# Design review: a minibinder for a bacterial reactive intermediate/imine deaminase

Target sequence: MKKEVIQSEKAAAPVGPYSQGIKTGEFIFVAGEKGLDPKTGKIVPGGIAAETRQTLENIQAILEAAGATMDHVVRTQVFLTDIHDFAAMNAVYAEYFKVAPPGRTTVQVVALPAGAHVEIEATAVLTR

Starting binder sequence: GDDSSEAEAVALPIFSAEDAEAYLDFLENGDEEDFEKFARAAMEQMKESDTPGVYSLEANGRIFVAMKHDGELYSETFDDEAEALAFIDEKLQ

Every structure and binding outcome here was predicted by computation, and none was measured.

## 1. L24W and I88R

Our calculations indicated that L24W with I88R disfavored complex formation. Binder L24 had rested against target V74, V125 and R128, and binder I88 against target F86. The variant could not be placed reliably. Added bulk or charge may have disturbed these largely hydrophobic contacts, and neither mutation was kept.

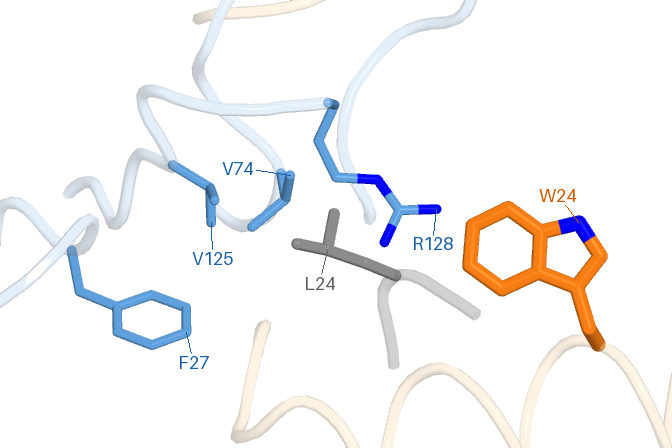
L24W overlaid on the parent pose near target F27, V74, V125 and R128, with the old side chain gray, the new one orange and target residues blue. Throughout, dashed lines are the polar contacts of just the one model drawn; the text goes by what most predictions agree on, which may be fewer bonds.

## 2. D3Q

For D3Q, the predicted consequence was improved binding. Neither side chain touched the target consistently from helix 1, so the effect was presumably indirect. The pose shifted: binder Y23 gained a hydrogen bond to the backbone of target G103, while binder E21 left target F27. This design became the parent sequence.

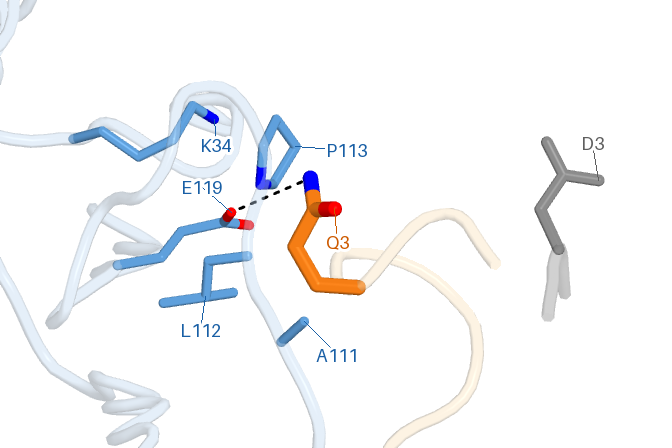
D3Q, with the old binder overlaid on the new pose, and target K34, A111, L112, P113 and E119.

## 3. L57F

The L57F variant was expected to bind more weakly than the parent sequence and was dropped. Binder L57, in strand 1, had no lasting target contact, and the variant's placement was uncertain, leaving the loss unexplained.

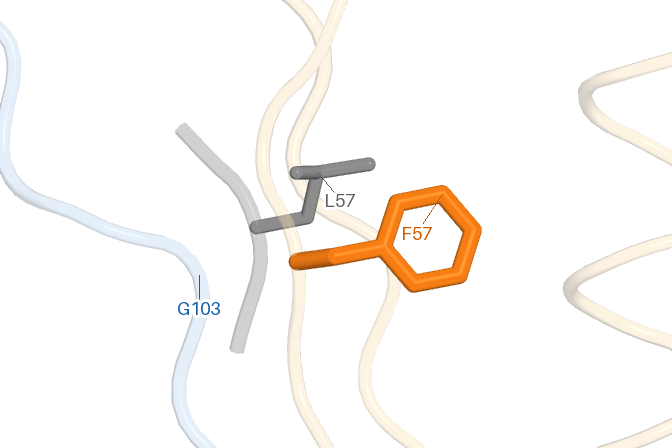
L57F with target G103.

## 4. A17I, S56E and E58R

Calculations indicated that A17I, S56E and E58R together strongly favored complex formation, and all were carried forward. In helix 2, binder A17 had only grazed target F27, whereas isoleucine reached the hydrophobic side chains of target M1, F27 and F29. In strand 1, binder E56 kept serine's backbone pairing with target R104, adding packing and a salt bridge to that arginine, plus a backbone hydrogen bond to target R75.

Binder R58 retained contact with target P101 and added G103, although it brought a like charge near R104. The pose also shifted. Fuller packing and the salt bridge plausibly helped, but no mutation's contribution was isolated.

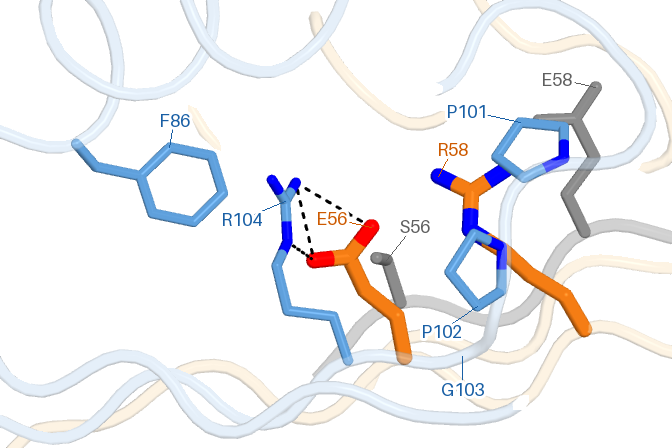
S56E and E58R with target F86, P101, P102, G103 and R104.

## 5. S5N and M46N

With S5N and M46N, predicted binding worsened greatly, and both were discarded. These positions, in helices 1 and 3, had no stable target contact before or after. Elsewhere, binder Y23 traded its hydrogen bond to target R75 for one to the V74 backbone, suggesting an indirect effect.

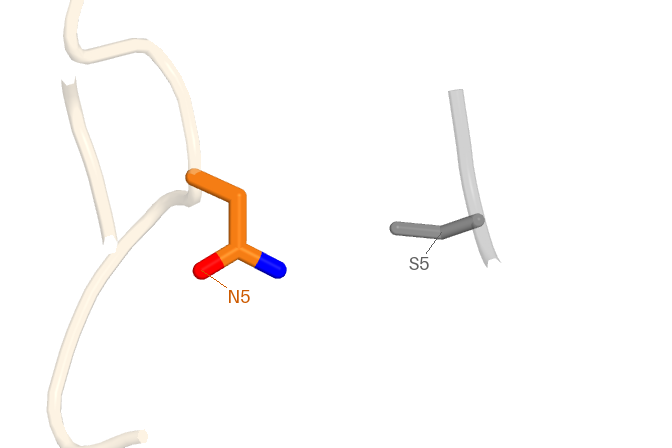
S5N, with the old binder overlaid on the new pose and no target residue nearby.

## 6. V54H

The V54H design was expected to bind far more weakly than the parent sequence and was rejected. Histidine kept valine's contact with target F86 and backbone pairing with T106, and even added a hydrogen bond to T106. However, binder L92 lost target F86, and binder Y23 its bond to target R75. A larger, polar ring probably fitted this hydrophobic patch poorly.

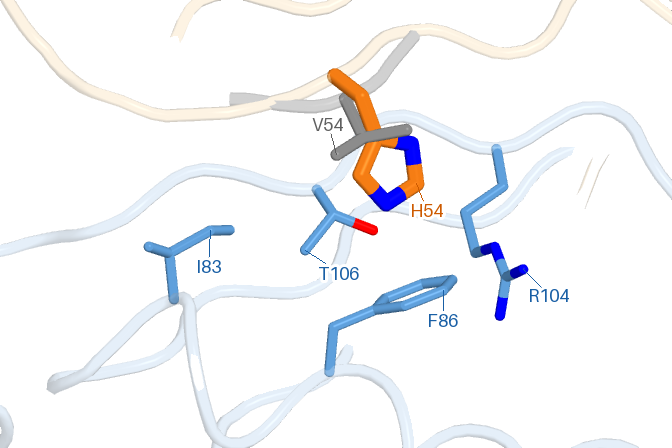
V54H with target I83, F86, R104 and T106.

## 7. S5N and A9D

Our calculations found S5N with A9D roughly neutral toward complex formation, so the parent sequence stood. Neither helix 1 position engaged the target steadily in either form. Tolerance of S5N here pointed toward M46N as the liability in design 5.

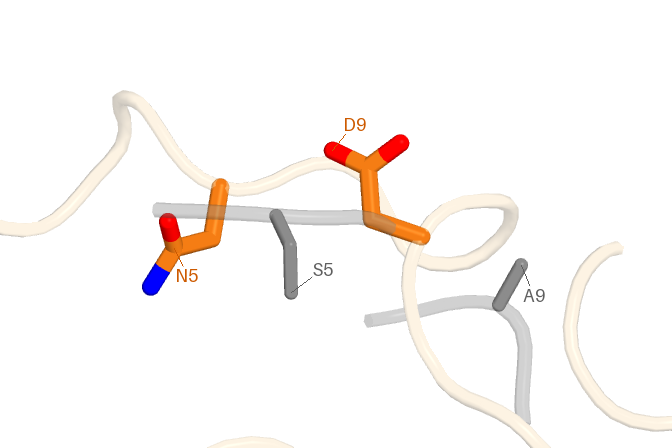
S5N and A9D, with the old binder overlaid on the new pose and no target residue nearby.

## 8. I17M, E56H and L85V

The modelled consequence of I17M, E56H and L85V was much poorer binding, and none was retained. No dependable pose emerged. Binder I17 had contacted target M1, F27 and F29, binder E56 had formed the salt bridge to target R104, and binder L85 had only brushed target N90. Losing the negative charge was one plausible cause.

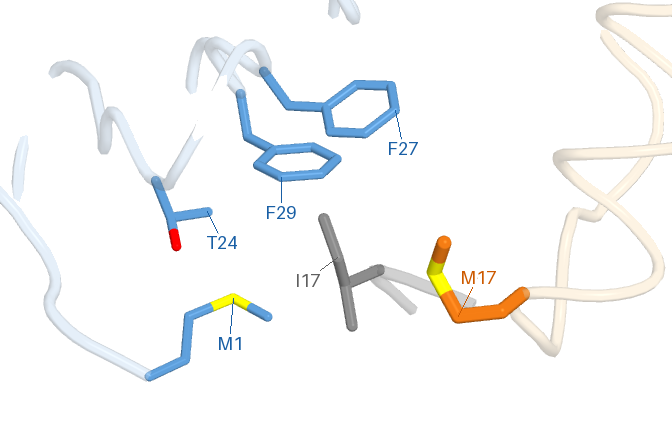
I17M overlaid on the parent pose, with target M1, T24, F27 and F29.

## 9. P13S and Y23P

The design with P13S and Y23P was expected to bind far less tightly and was set aside. Binder loop residue P13 had lain against target Q77 and T105, while binder Y23 had leaned on and hydrogen-bonded to target R75. Neither replacement held a target contact, and the pose moved. Proline may also have distorted helix 2.

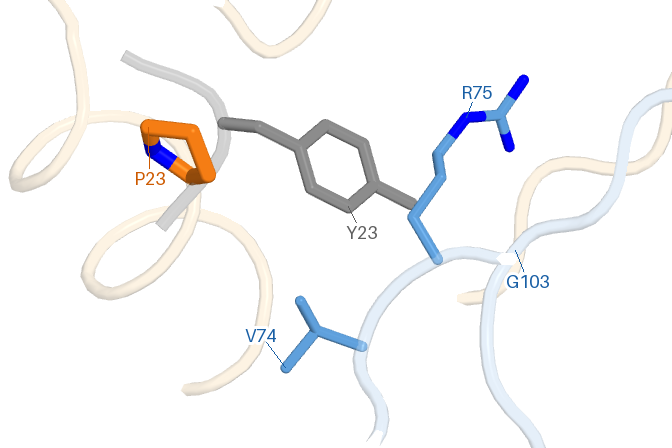
Y23P with target V74, R75 and G103.

## 10. S16M

Calculations indicated that S16M was about neutral, and it was not adopted. This loop position made no persistent target contact with either side chain. Changes elsewhere may have cancelled out: binder P13 gained target V107, for example, while binder I17 lost target F27.

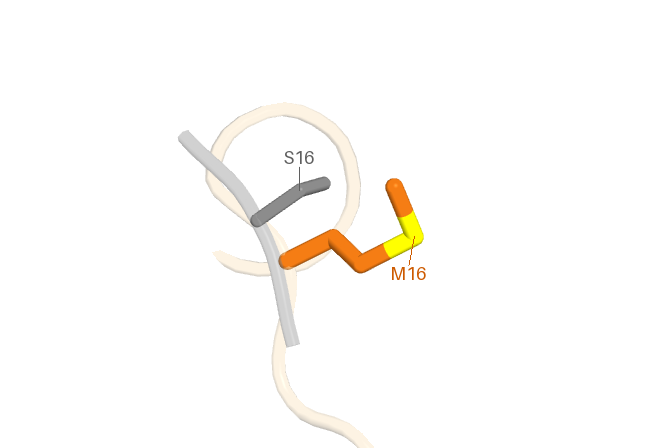
S16M, with no target residue close enough to draw.

## 11. Y23R and E56D

For Y23R with E56D, predicted binding worsened sharply, and the parent sequence was kept. Binder R23 replaced tyrosine's packing and hydrogen bond to target R75 with a nearby like charge. Binder D56 preserved the salt bridge to target R104 but lost the backbone bond to R75. Either disturbance at R75 could have contributed.

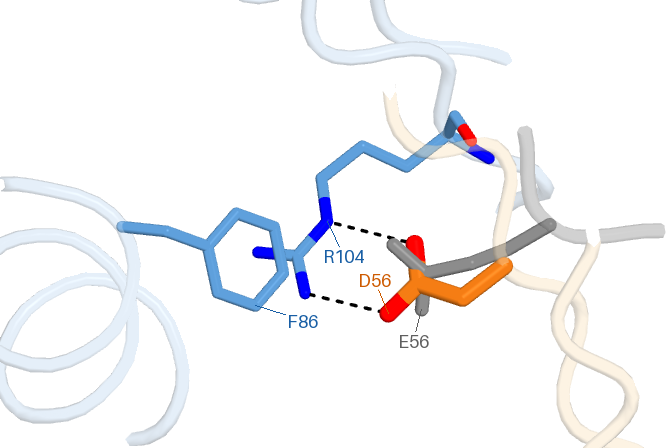
E56D with target F86 and R104.

## 12. V54F and Y55F

The variant with V54F and Y55F was expected to bind much more weakly and was dropped. Binder F54 added packing against target I83 and T106, and binder F55 stayed against target R75. Yet binder I14 lost target R75 and T123, and binder I17 lost target F27. Extra bulk on strand 1 may have unseated these other contacts.

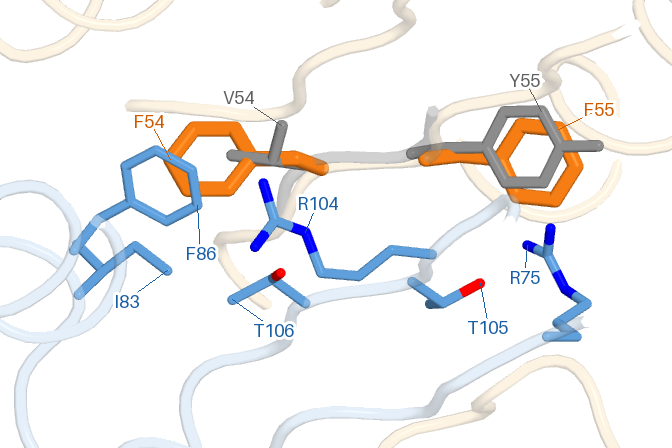
V54F and Y55F with target R75, I83, F86, R104, T105 and T106.

## 13. P13L and G53V

Our calculations indicated that P13L with G53V favored complex formation, and both joined the parent sequence. Binder L13 kept proline's contacts with target Q77 and T105, while position 53 in strand 1 still only skimmed the target. New backbone hydrogen bonds linked binder L12 to target T105 and binder I14 to target Q77, although binder I14 and Y55 lost some packing. Removing proline may have freed the loop to form these bonds, but neither mutation was tested alone.

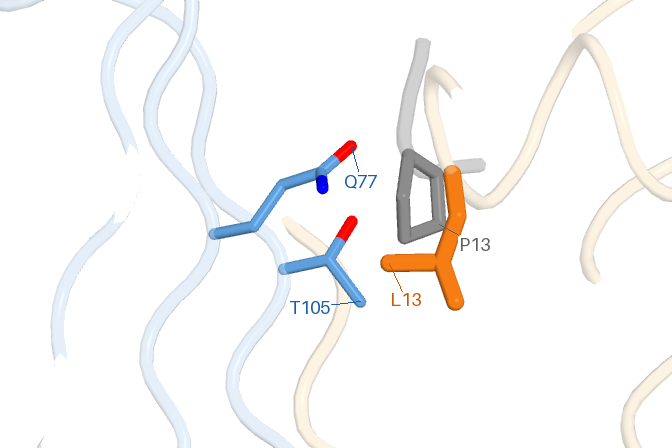
P13L with target Q77 and T105.

## 14. M46N

With M46N alone, predicted binding fell steeply, so methionine stayed. Neither residue contacted the target steadily, yet binder L13 lost target T105, binder L27 lost target V74, and binder Y23 lost its hydrogen bond to target R75. Methionine may support the binder's fold in a way polar asparagine cannot.

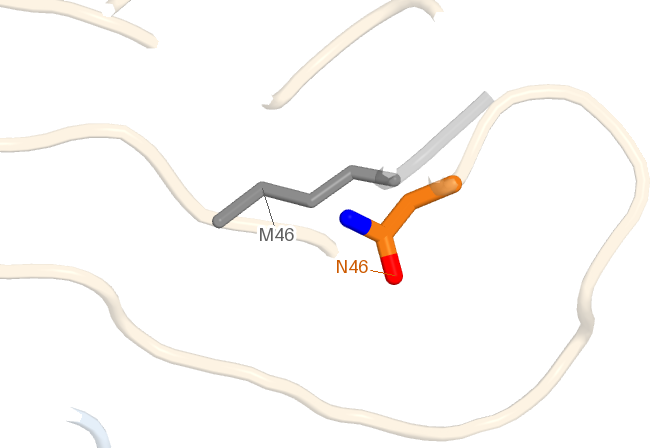
M46N, with no target residue close enough to draw.

## 15. E56F and L57I

The design with E56F and L57I was expected to bind far more weakly and was discarded. It had no trustworthy pose. Binder L57 had merely grazed target R75, whereas E56F removed the charge that paired with target R104, making it the likelier, though unproven, cause.

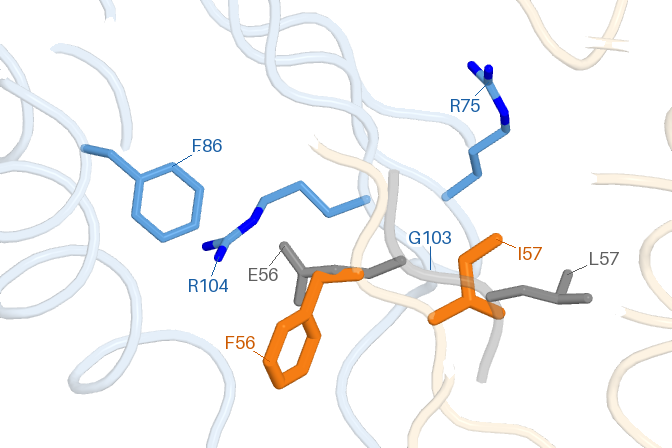
E56F and L57I with target R75, F86, G103 and R104.

## 16. Y55V

Calculations indicated that Y55V strongly disfavored complex formation, so tyrosine was retained. Binder Y55 had only light contact with target R75, R104 and T105, yet the variant could not be positioned with confidence. The aromatic ring may have braced strand 1 within the binder.

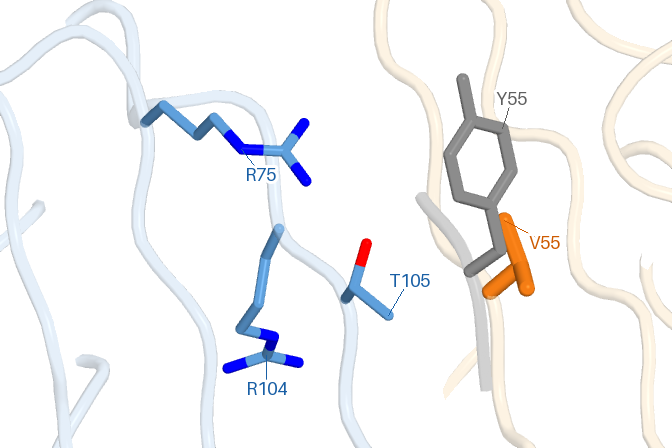
Y55V with target R75, R104 and T105.

## 17. V54I and Y55V

The computed consequence of V54I with Y55V was much worse binding, and neither was kept. Binder I54 preserved valine's contacts and added target I83, but binder L13 lost target T105 and binder I14 its backbone bond to target Q77. Isoleucine evidently did not compensate for Y55V.

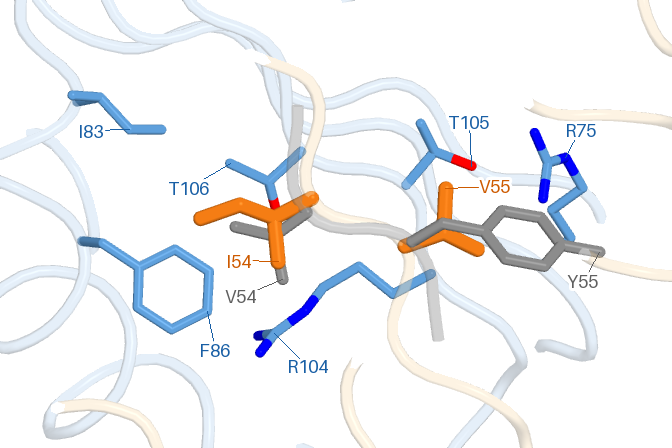
V54I and Y55V with target R75, I83, F86, R104, T105 and T106.

## 18. M46N and L57F

The variant with M46N and L57F was expected to bind far more weakly than the parent sequence and was rejected. Neither new residue held a target contact. Binder L12 lost its backbone bond to target T105, and binder A20 left target F29. Each mutation had also fared worse alone, possibly by disturbing the binder's internal packing.

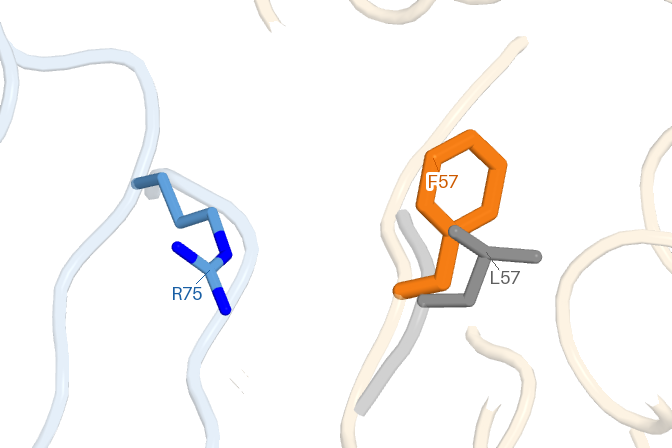
L57F with target R75.

## The final design and what the target wants

Design 13 was the best overall, carrying D3Q, P13L, A17I, G53V, S56E and E58R. Its interface was confidently modelled, and its predicted binding was far better than the starting design's.

Final sequence: GDQSSEAEAVALLIFSIEDAEAYLDFLENGDEEDFEKFARAAMEQMKESDTPVVYELRANGRIFVAMKHDGELYSETFDDEAEALAFIDEKLQ

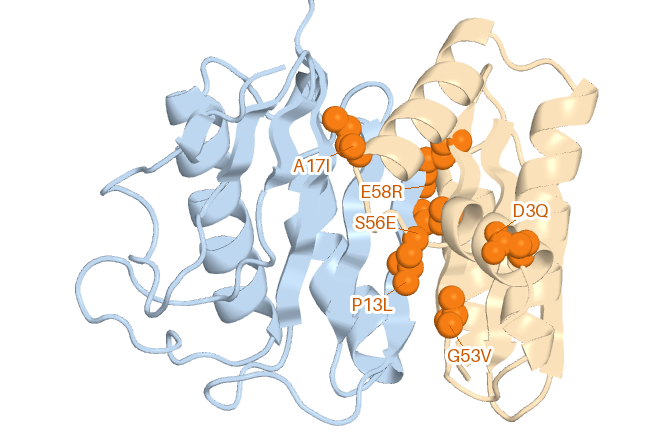
The final complex, with the target pale blue, the binder pale orange and side chains that differ from the start as orange spheres.

The predictions favored a binder whose P52, V54 and E56 paired backbone to backbone with target Q108, T106 and R104. They preferred compact valine at 54, tyrosine at 55 and glutamate at 56, opposite the positive charge of target R104.

Around this strand, the favored design set hydrophobic binder I17 and A20 against target F27 and F29, binder L24 against target F27 and V125, and binder I88 and L92 against target F86. Binder Y23 engaged target R75, and binder residues 12 to 14 met target Q77 and T105.

The predictions argued against rings at binder positions 54 and 57, valine at 55 and asparagine at 46. On the weaker evidence of combined mutations, they also discouraged replacing binder Y23, L24, E56 or I88. Extra local contacts did not guarantee better predicted binding, and residues with little target contact were not always free to change.